A lone cysteine, flanked by alanines on a helix, marked the site chosen on the target, a DUF6894 domain-containing protein from Hyphomicrobiales. Beside this helix lay hydrophobic strand residues and a strongly acidic loop. The starting binder was a helical miniprotein of 75 residues.

Target sequence: MPRYYFDVREGAQFTPDDEGLEFDSLDAAEHEAACAAAEIGRDWFPKGDSREVTIEVKNEHHQRVLTITVSLEISRVETAHLE

Starting binder: MSEQERVKEIIRNNAKLGVMSDVALRKVRSLLKEVAHDEEFKREARELLERMERRYIELVGESSEVFKRIFALVQ

Computed backbone of the complex, before any changes:
Amino acid sequence: MPRYYFDVREGAQFTPDDEGLEFDSLDAAEHEAACAAAEIGRDWFPKGDSREVTIEVKNEHHQRVLTITVSLEISRVETAHLE
Amino acid sequence: MSEQERVKEIIRNNAKLGVMSDVALRKVRSLLKEVAHDEEFKREARELLERMERRYIELVGESSEVFKRIFALVQ
């Protein structure tokens, strides 16, 4: 079963994956990476400093085969003149 | 909120809501390495992690190798 590696980039923070995970196909590895990026956004962005995560997926030859980016942008609308 | 409480909240929410991917579980493991220093935190985190693993097994059918490494940090 092919092994894929999931490096995580959050701004200047880079966490390489030296363990990897086995998946039957690139489609399965893509699904895992997409789920992970969404979960990291859901759980970390609202209360953390990071607003963006990129997961870089590599094959056994350390070639990047896809990237997945999730980002959060919050814009508050100012109503200062109502005070 | 302390970093310990933030990590427990993430674990608690994921134990209720559904399975966390193995890649995201590795992020949890990384945070635990930084904050799992005292026995009270370790005990509380372990209880929450056990609930999360049970949920994972219910939905996936088996545990993940990432859980073994996580539990080593809170034993």

All structures and binding effects were computed rather than measured, and may be mistaken. Each design was made from the best one so far, termed the reference, and compared with it.

In the starting model, the binder's second helix set V23 against target F6, E32 and A36, while its R26, K27 and R29 formed salt bridges. The preceding loop met the target helix, and the first helix reached target R42, D43, W44 and K47.

With E9→N + A24→G in place, predicted binding was about the same as for the starting design. Binder position 9, in the first helix, lost its salt bridge to target K47, and position 24, in the second, lost a faint contact with I40. New contacts from binder residues 17 to 19 may have compensated. Neither change was kept.

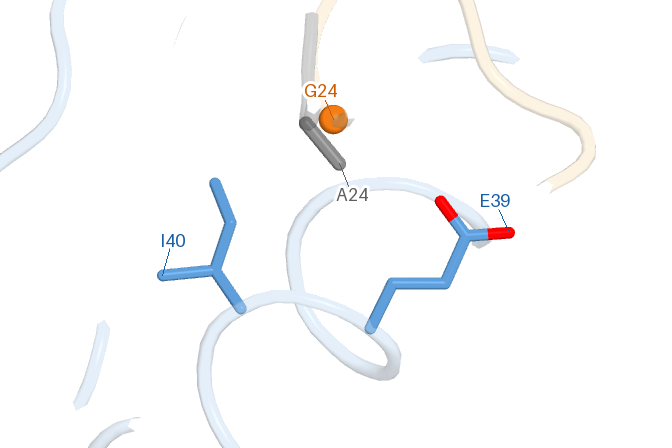
A24→G near target E39 and I40, with the old side chain in gray, the new residue in orange and the target in blue. Each close-up shows one of several predicted models, with close polar atoms joined by dashes; the description keeps to bonds found in a majority of the models.

The changes I10→H + V23→H sharply lowered predicted affinity. Binder I10 had rested against target D43 and W44, and V23 against F6, E32 and A36, but the variant could not be placed reliably. A larger, polar ring plausibly suited the valine's mostly hydrophobic niche poorly, although neither histidine was tested alone.

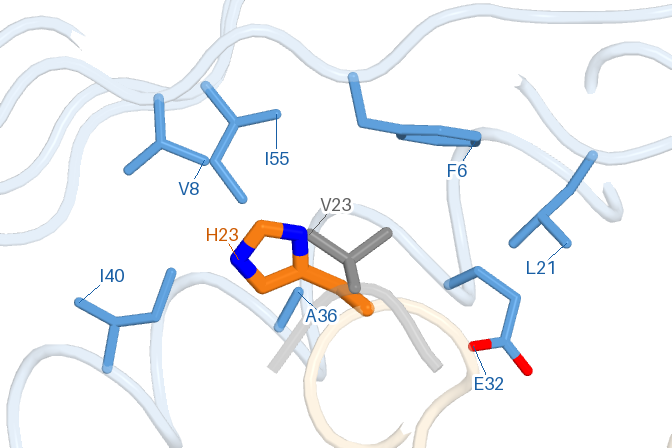
V23→H among target F6, V8, L21, E32, A36, I40 and I55.

According to the prediction, the I10→L + N14→L variant bound much as the reference did, and it was set aside. Binder L10 kept target D43 but lost W44, while L14 could not make the asparagine's hydrogen bonds to R42 and D43. New backbone hydrogen bonds from the binder's loop may have offset these losses.

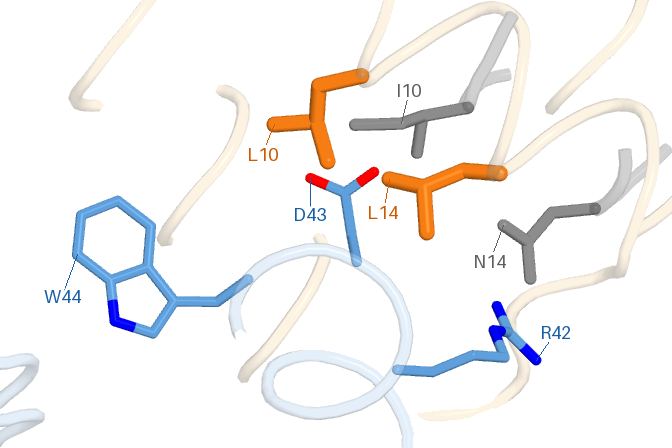
I10→L + N14→L beside target R42, D43 and W44.

The computed verdict on V23→L + R26→L was a loss. Binder L23 additionally reached target A33 and I55, but L26 gave up salt bridges to D17 and E19 and a hydrogen bond to the G20 backbone. Either crowding at position 23 or a nonpolar group beside the acidic loop could have been responsible.

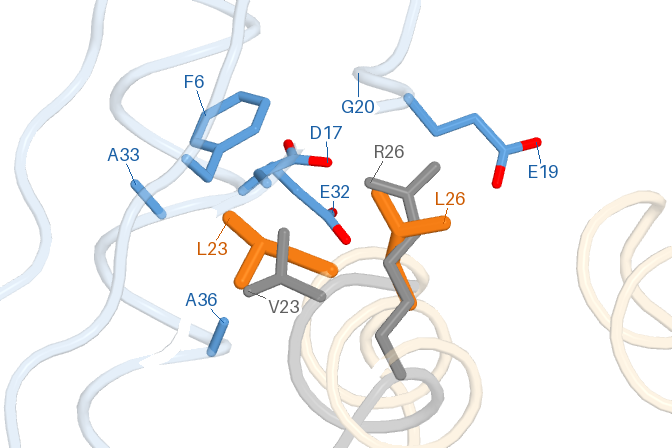
V23→L + R26→L with target F6, D17, E19, G20, E32, A33 and A36.

With M20→K + E40→G in place, modelled binding was far stronger, and this design became the reference. In the binder's loop, M20 had leaned on target W44, whereas K20 hydrogen-bonded through its backbone to E39. Binder L17, G18 and V19 also engaged target R42 and E39, while position 40, in the third helix, had no lasting contact before or after. Both changes made the binder more positive, which may have suited the acidic target. Similar loop contacts had appeared earlier without benefit, so they did not explain the size of the gain.

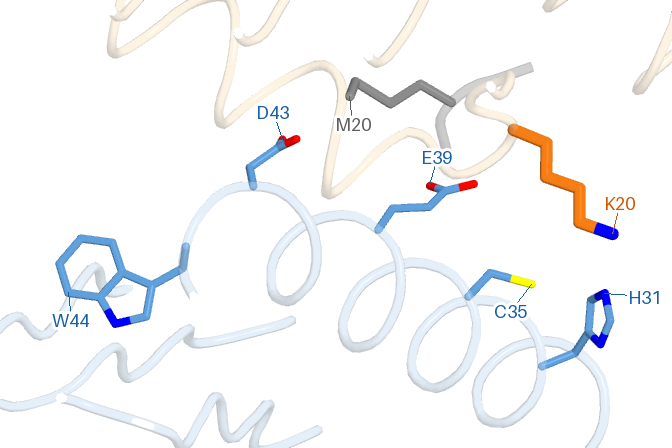
M20→K near target H31, C35, E39, D43 and W44.

Introducing S21→V + A24→W greatly reduced predicted affinity and left no dependable model of the complex. Binder S21, in the loop, had lain against target C35 and A36 and hydrogen-bonded to E39, while A24 had grazed A36, E39 and I40. Valine removed a hydroxyl and tryptophan added much bulk, either of which could have disturbed this close approach.

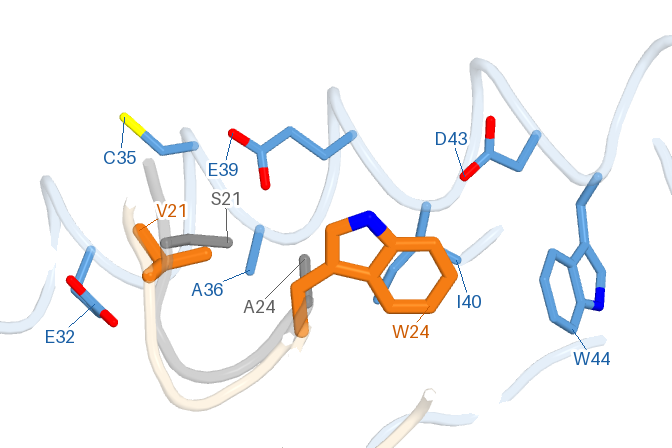
S21→V + A24→W facing target E32, C35, A36, E39, I40, D43 and W44.

The S21→R + K27→N variant was predicted to bind far worse than the reference. Binder R21 gained a salt bridge to target E32 and a hydrogen bond to H31, but binder D22 lost its backbone bond to E32. At position 27, the salt bridge to target E10 became a hydrogen bond. The new contacts apparently did not repay what was displaced, though the two changes could not be separated.

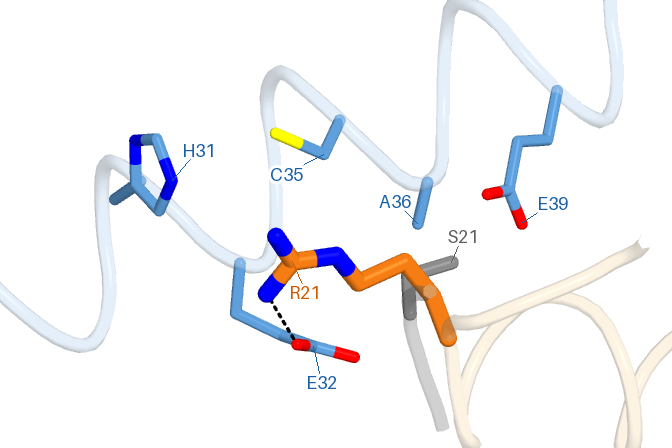
S21→R with target H31, E32, C35, A36 and E39.

For E9→V + R26→K, the prediction was essentially no change, and the reference stood. Binder K26 preserved the arginine's contacts with target D17, G20 and L21, losing those with E19. Removing the salt bridge between binder E9 and target K47 again carried no evident cost, suggesting that it was peripheral.

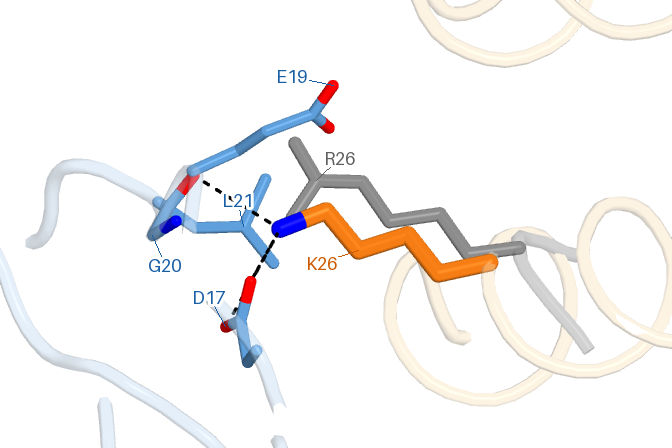
R26→K beside target D17, E19, G20 and L21.

With A24→G alone, predicted binding was weaker than for the reference. The binder lost a light contact between the alanine methyl and target I40, against which binder K27 now settled. Glycine also tends to destabilize helices. Its earlier neutrality alongside E9→N suggested that this cost depended on the surrounding sequence.

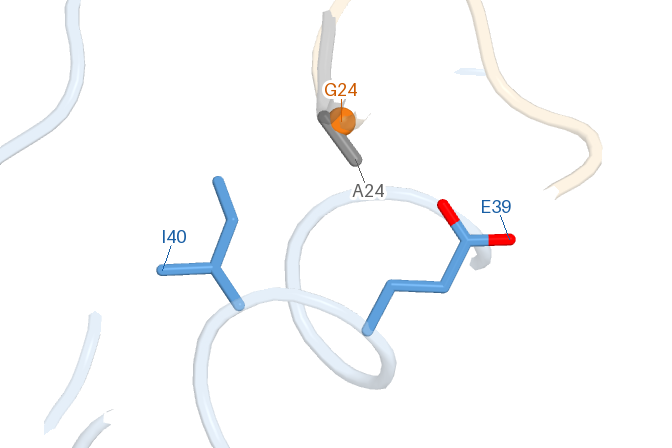
A24→G opposite target E39 and I40.

The pair D22→E + K27→W raised predicted affinity and was carried forward. Binder E22 retained the aspartate's contact with target L21 and its backbone hydrogen bond to E32. Where K27 had offered only a salt bridge to target E10, W27 hydrogen-bonded to that residue and lay against I40, D43 and W44. An indole combines a donor with a broad nonpolar face, making it the likelier contributor, although it was not isolated.

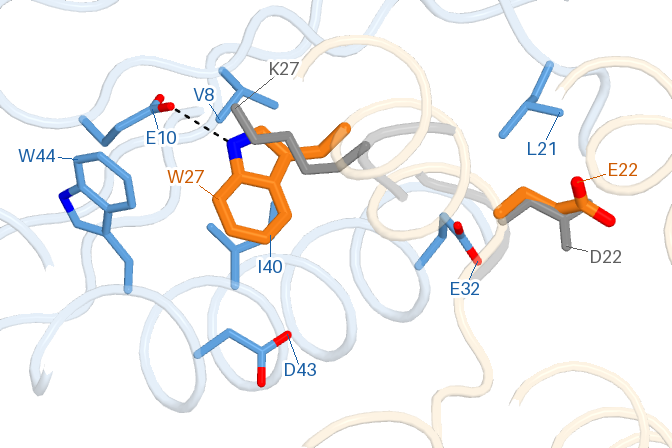
D22→E + K27→W with target V8, E10, L21, E32, I40, D43 and W44.

In the prediction, the R26→N variant bound better than the reference, which it replaced. The shorter, neutral side chain hydrogen-bonded to target D17 and still touched L21, giving up both salt bridges and the bond to G20. Elsewhere, binder R6 reached target E10 and Q13, and binder S21 exchanged a hydrogen bond to E39 for one to the E32 backbone. A compact polar residue may thus have let the whole binder seat more favorably.

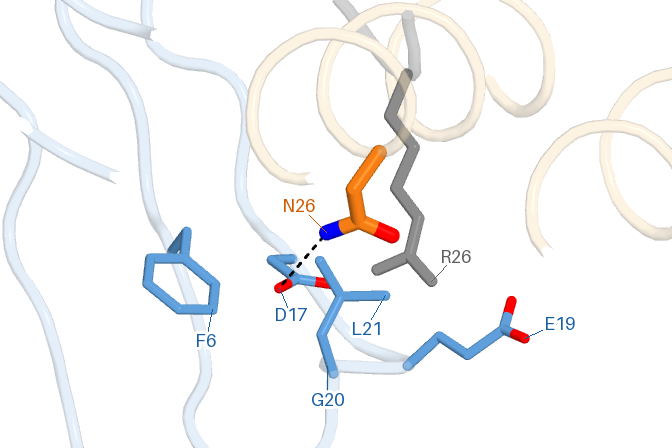
R26→N near target F6, D17, E19, G20 and L21.

The computed result for R29→K + R69→K was no appreciable change, and the arginines were retained. Binder R29 had paired with target D17, D18 and E19, whereas K29 kept only E19. Binder K69, in the fourth helix, preserved its bridge to E19, and K33 added another. Positive charge near this loop seemed to matter more than its exact arrangement.

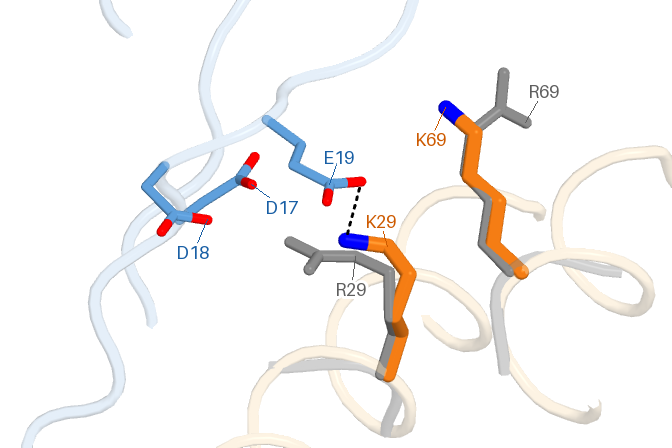
R29→K + R69→K beside target D17, D18 and E19.

With S21→F + K33→I in place, modelled binding stayed about level, and neither change was adopted. Binder F21 lost the serine's hydrogen bonds to target E32 and E39 but covered C35, A36 and E39, perhaps substituting packing for polar contact. In the second helix, I33 only brushed target D18, with which the lysine had formed a salt bridge.

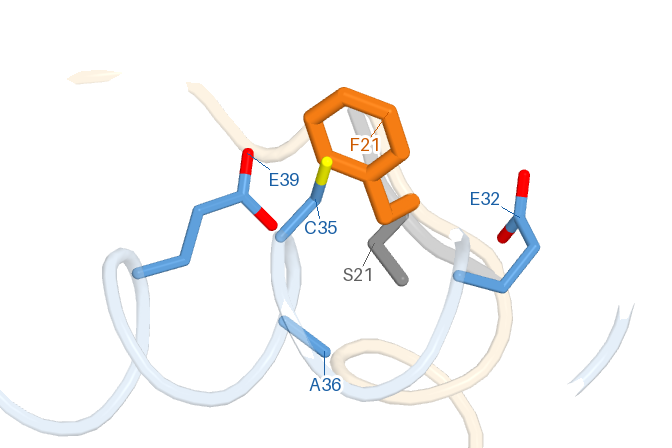
S21→F against target E32, C35, A36 and E39.

The change W27→Y left predicted affinity roughly unchanged, so tryptophan remained. Like the indole, the tyrosine lay against target V8, T15 and I40 and hydrogen-bonded to E10. Either aromatic ring bearing a donor appeared to satisfy this position.

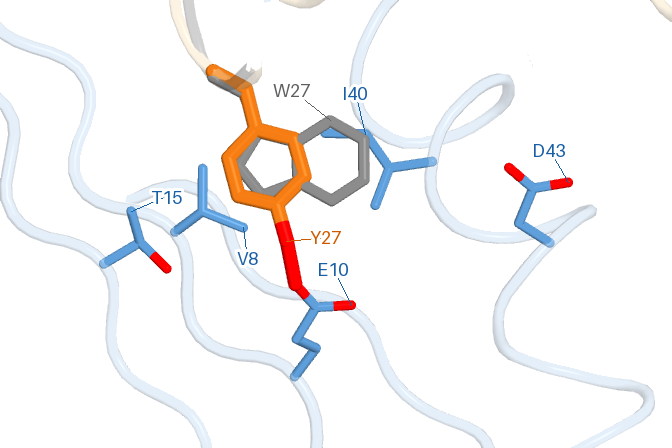
W27→Y among target V8, E10, T15, I40 and D43.

According to the prediction, the R6→G + V23→L variant bound far worse than the reference. Glycine removed the first helix's salt bridge to target E10 and its contact with Q13, and may have loosened that helix. Binder L23 lost the valine's contact with target F23, while binder S21 lost its hydrogen bonds to E32. This design alone could not apportion the damage.

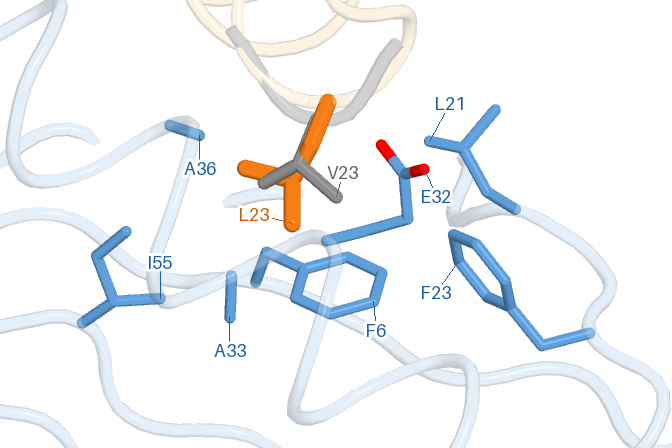
V23→L with target F6, L21, F23, E32, A33, A36 and I55.

The predicted outcome of N14→L + W27→Y was neutral, leaving the reference in place. Binder Y27 again reproduced most of the tryptophan's contacts, while L14 lost the hydrogen bond to target R42 and merely skimmed it and E39. The bridge from binder R6 to target E10 also disappeared, suggesting that neither polar link was indispensable.

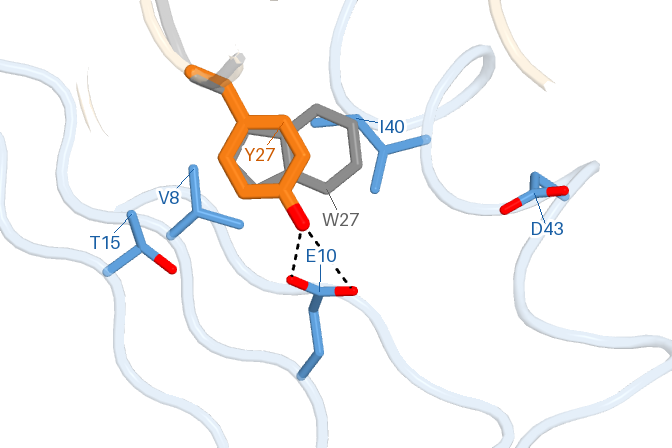
W27→Y beside target V8, E10, T15, I40 and D43.

With only V23→L in place, binding was predicted to be weaker. Leucine kept target F6, E32, A33 and A36 and gained a backbone bond to E32, but lost F23. Nearby, binder S21 lost its hold on target E32 and C35 and bonded to E39 instead, as though the extra carbon had displaced the loop. The loss was smaller than with R6→G included, implying that the glycine had added its own cost.

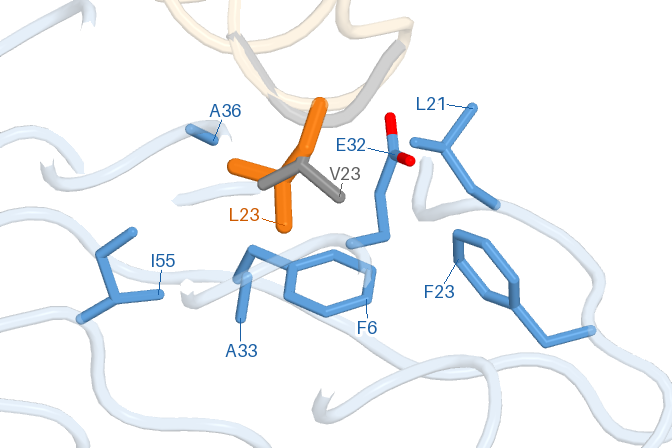
V23→L among target F6, L21, F23, E32, A33, A36 and I55.

Together, S21→K + N26→Y lowered predicted affinity severely, and no trustworthy bound arrangement emerged. Binder S21 had hydrogen-bonded to target E32 and E39, and N26 to D17. Both replacements were larger, but phenylalanine had been tolerated at position 21, so size there was an insufficient explanation. A long cation at 21 or a bulky ring at 26 remained possible causes.

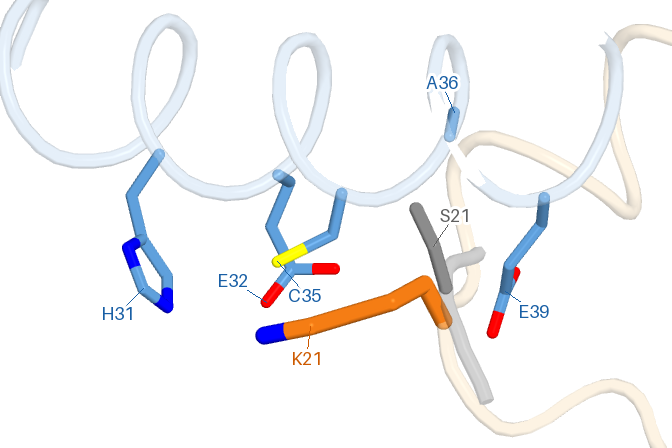
S21→K, laid onto the reference's pose, with target H31, E32, C35, A36 and E39.

The best design overall carried M20→K + D22→E + R26→N + K27→W + E40→G. It was predicted to bind far better than the starting design, with a confidently modelled interface.

Final binder: MSEQERVKEIIRNNAKLGVKSEVALNWVRSLLKEVAHDEGFKREARELLERMERRYIELVGESSEVFKRIFALVQ

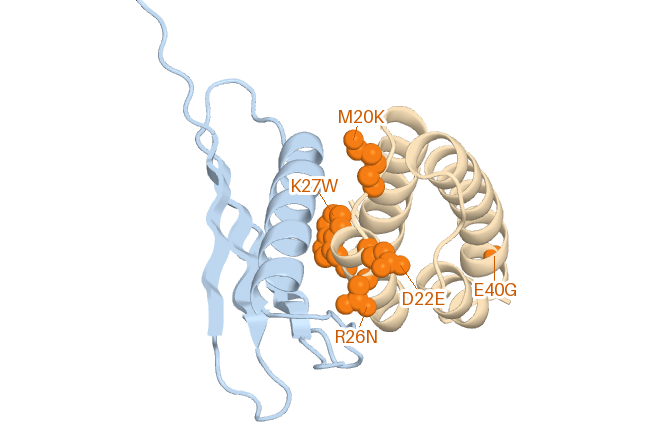
The final complex, with the target in pale blue, the binder in pale orange and side chains that differ from the start as orange spheres.

The predictions favored an interface carried by the binder's second helix and the loop before it. Valine suited position 23, against target F6, F23, A33 and A36, with alanine beside it at 24. Position 27 was best served by an aromatic donor, tryptophan or tyrosine, covering target V8, T15 and I40 while bonding to E10. At 26, a compact asparagine directed at target D17 was preferred to arginine, despite the surrounding acids. Positive side chains fitted at binder 29, 33 and 69, facing target D17 to E19, and at 6, facing E10. The binder's loop held target E39 and R42 through its backbone and accepted serine or phenylalanine at 21, and the largest gain came jointly from lysine at 20 and glycine at 40.

The predictions disfavored leucine at binder position 23 and, in the improved binder, glycine at 24, and probably glycine at 6 as well. Histidine at 10 or 23, valine, arginine or lysine at 21, tryptophan at 24, and leucine or tyrosine at 26 appeared only in losing pairs, and so warranted caution without being individually convicted. Overall, the models rewarded a close fit at the center of the site more consistently than additional salt bridges.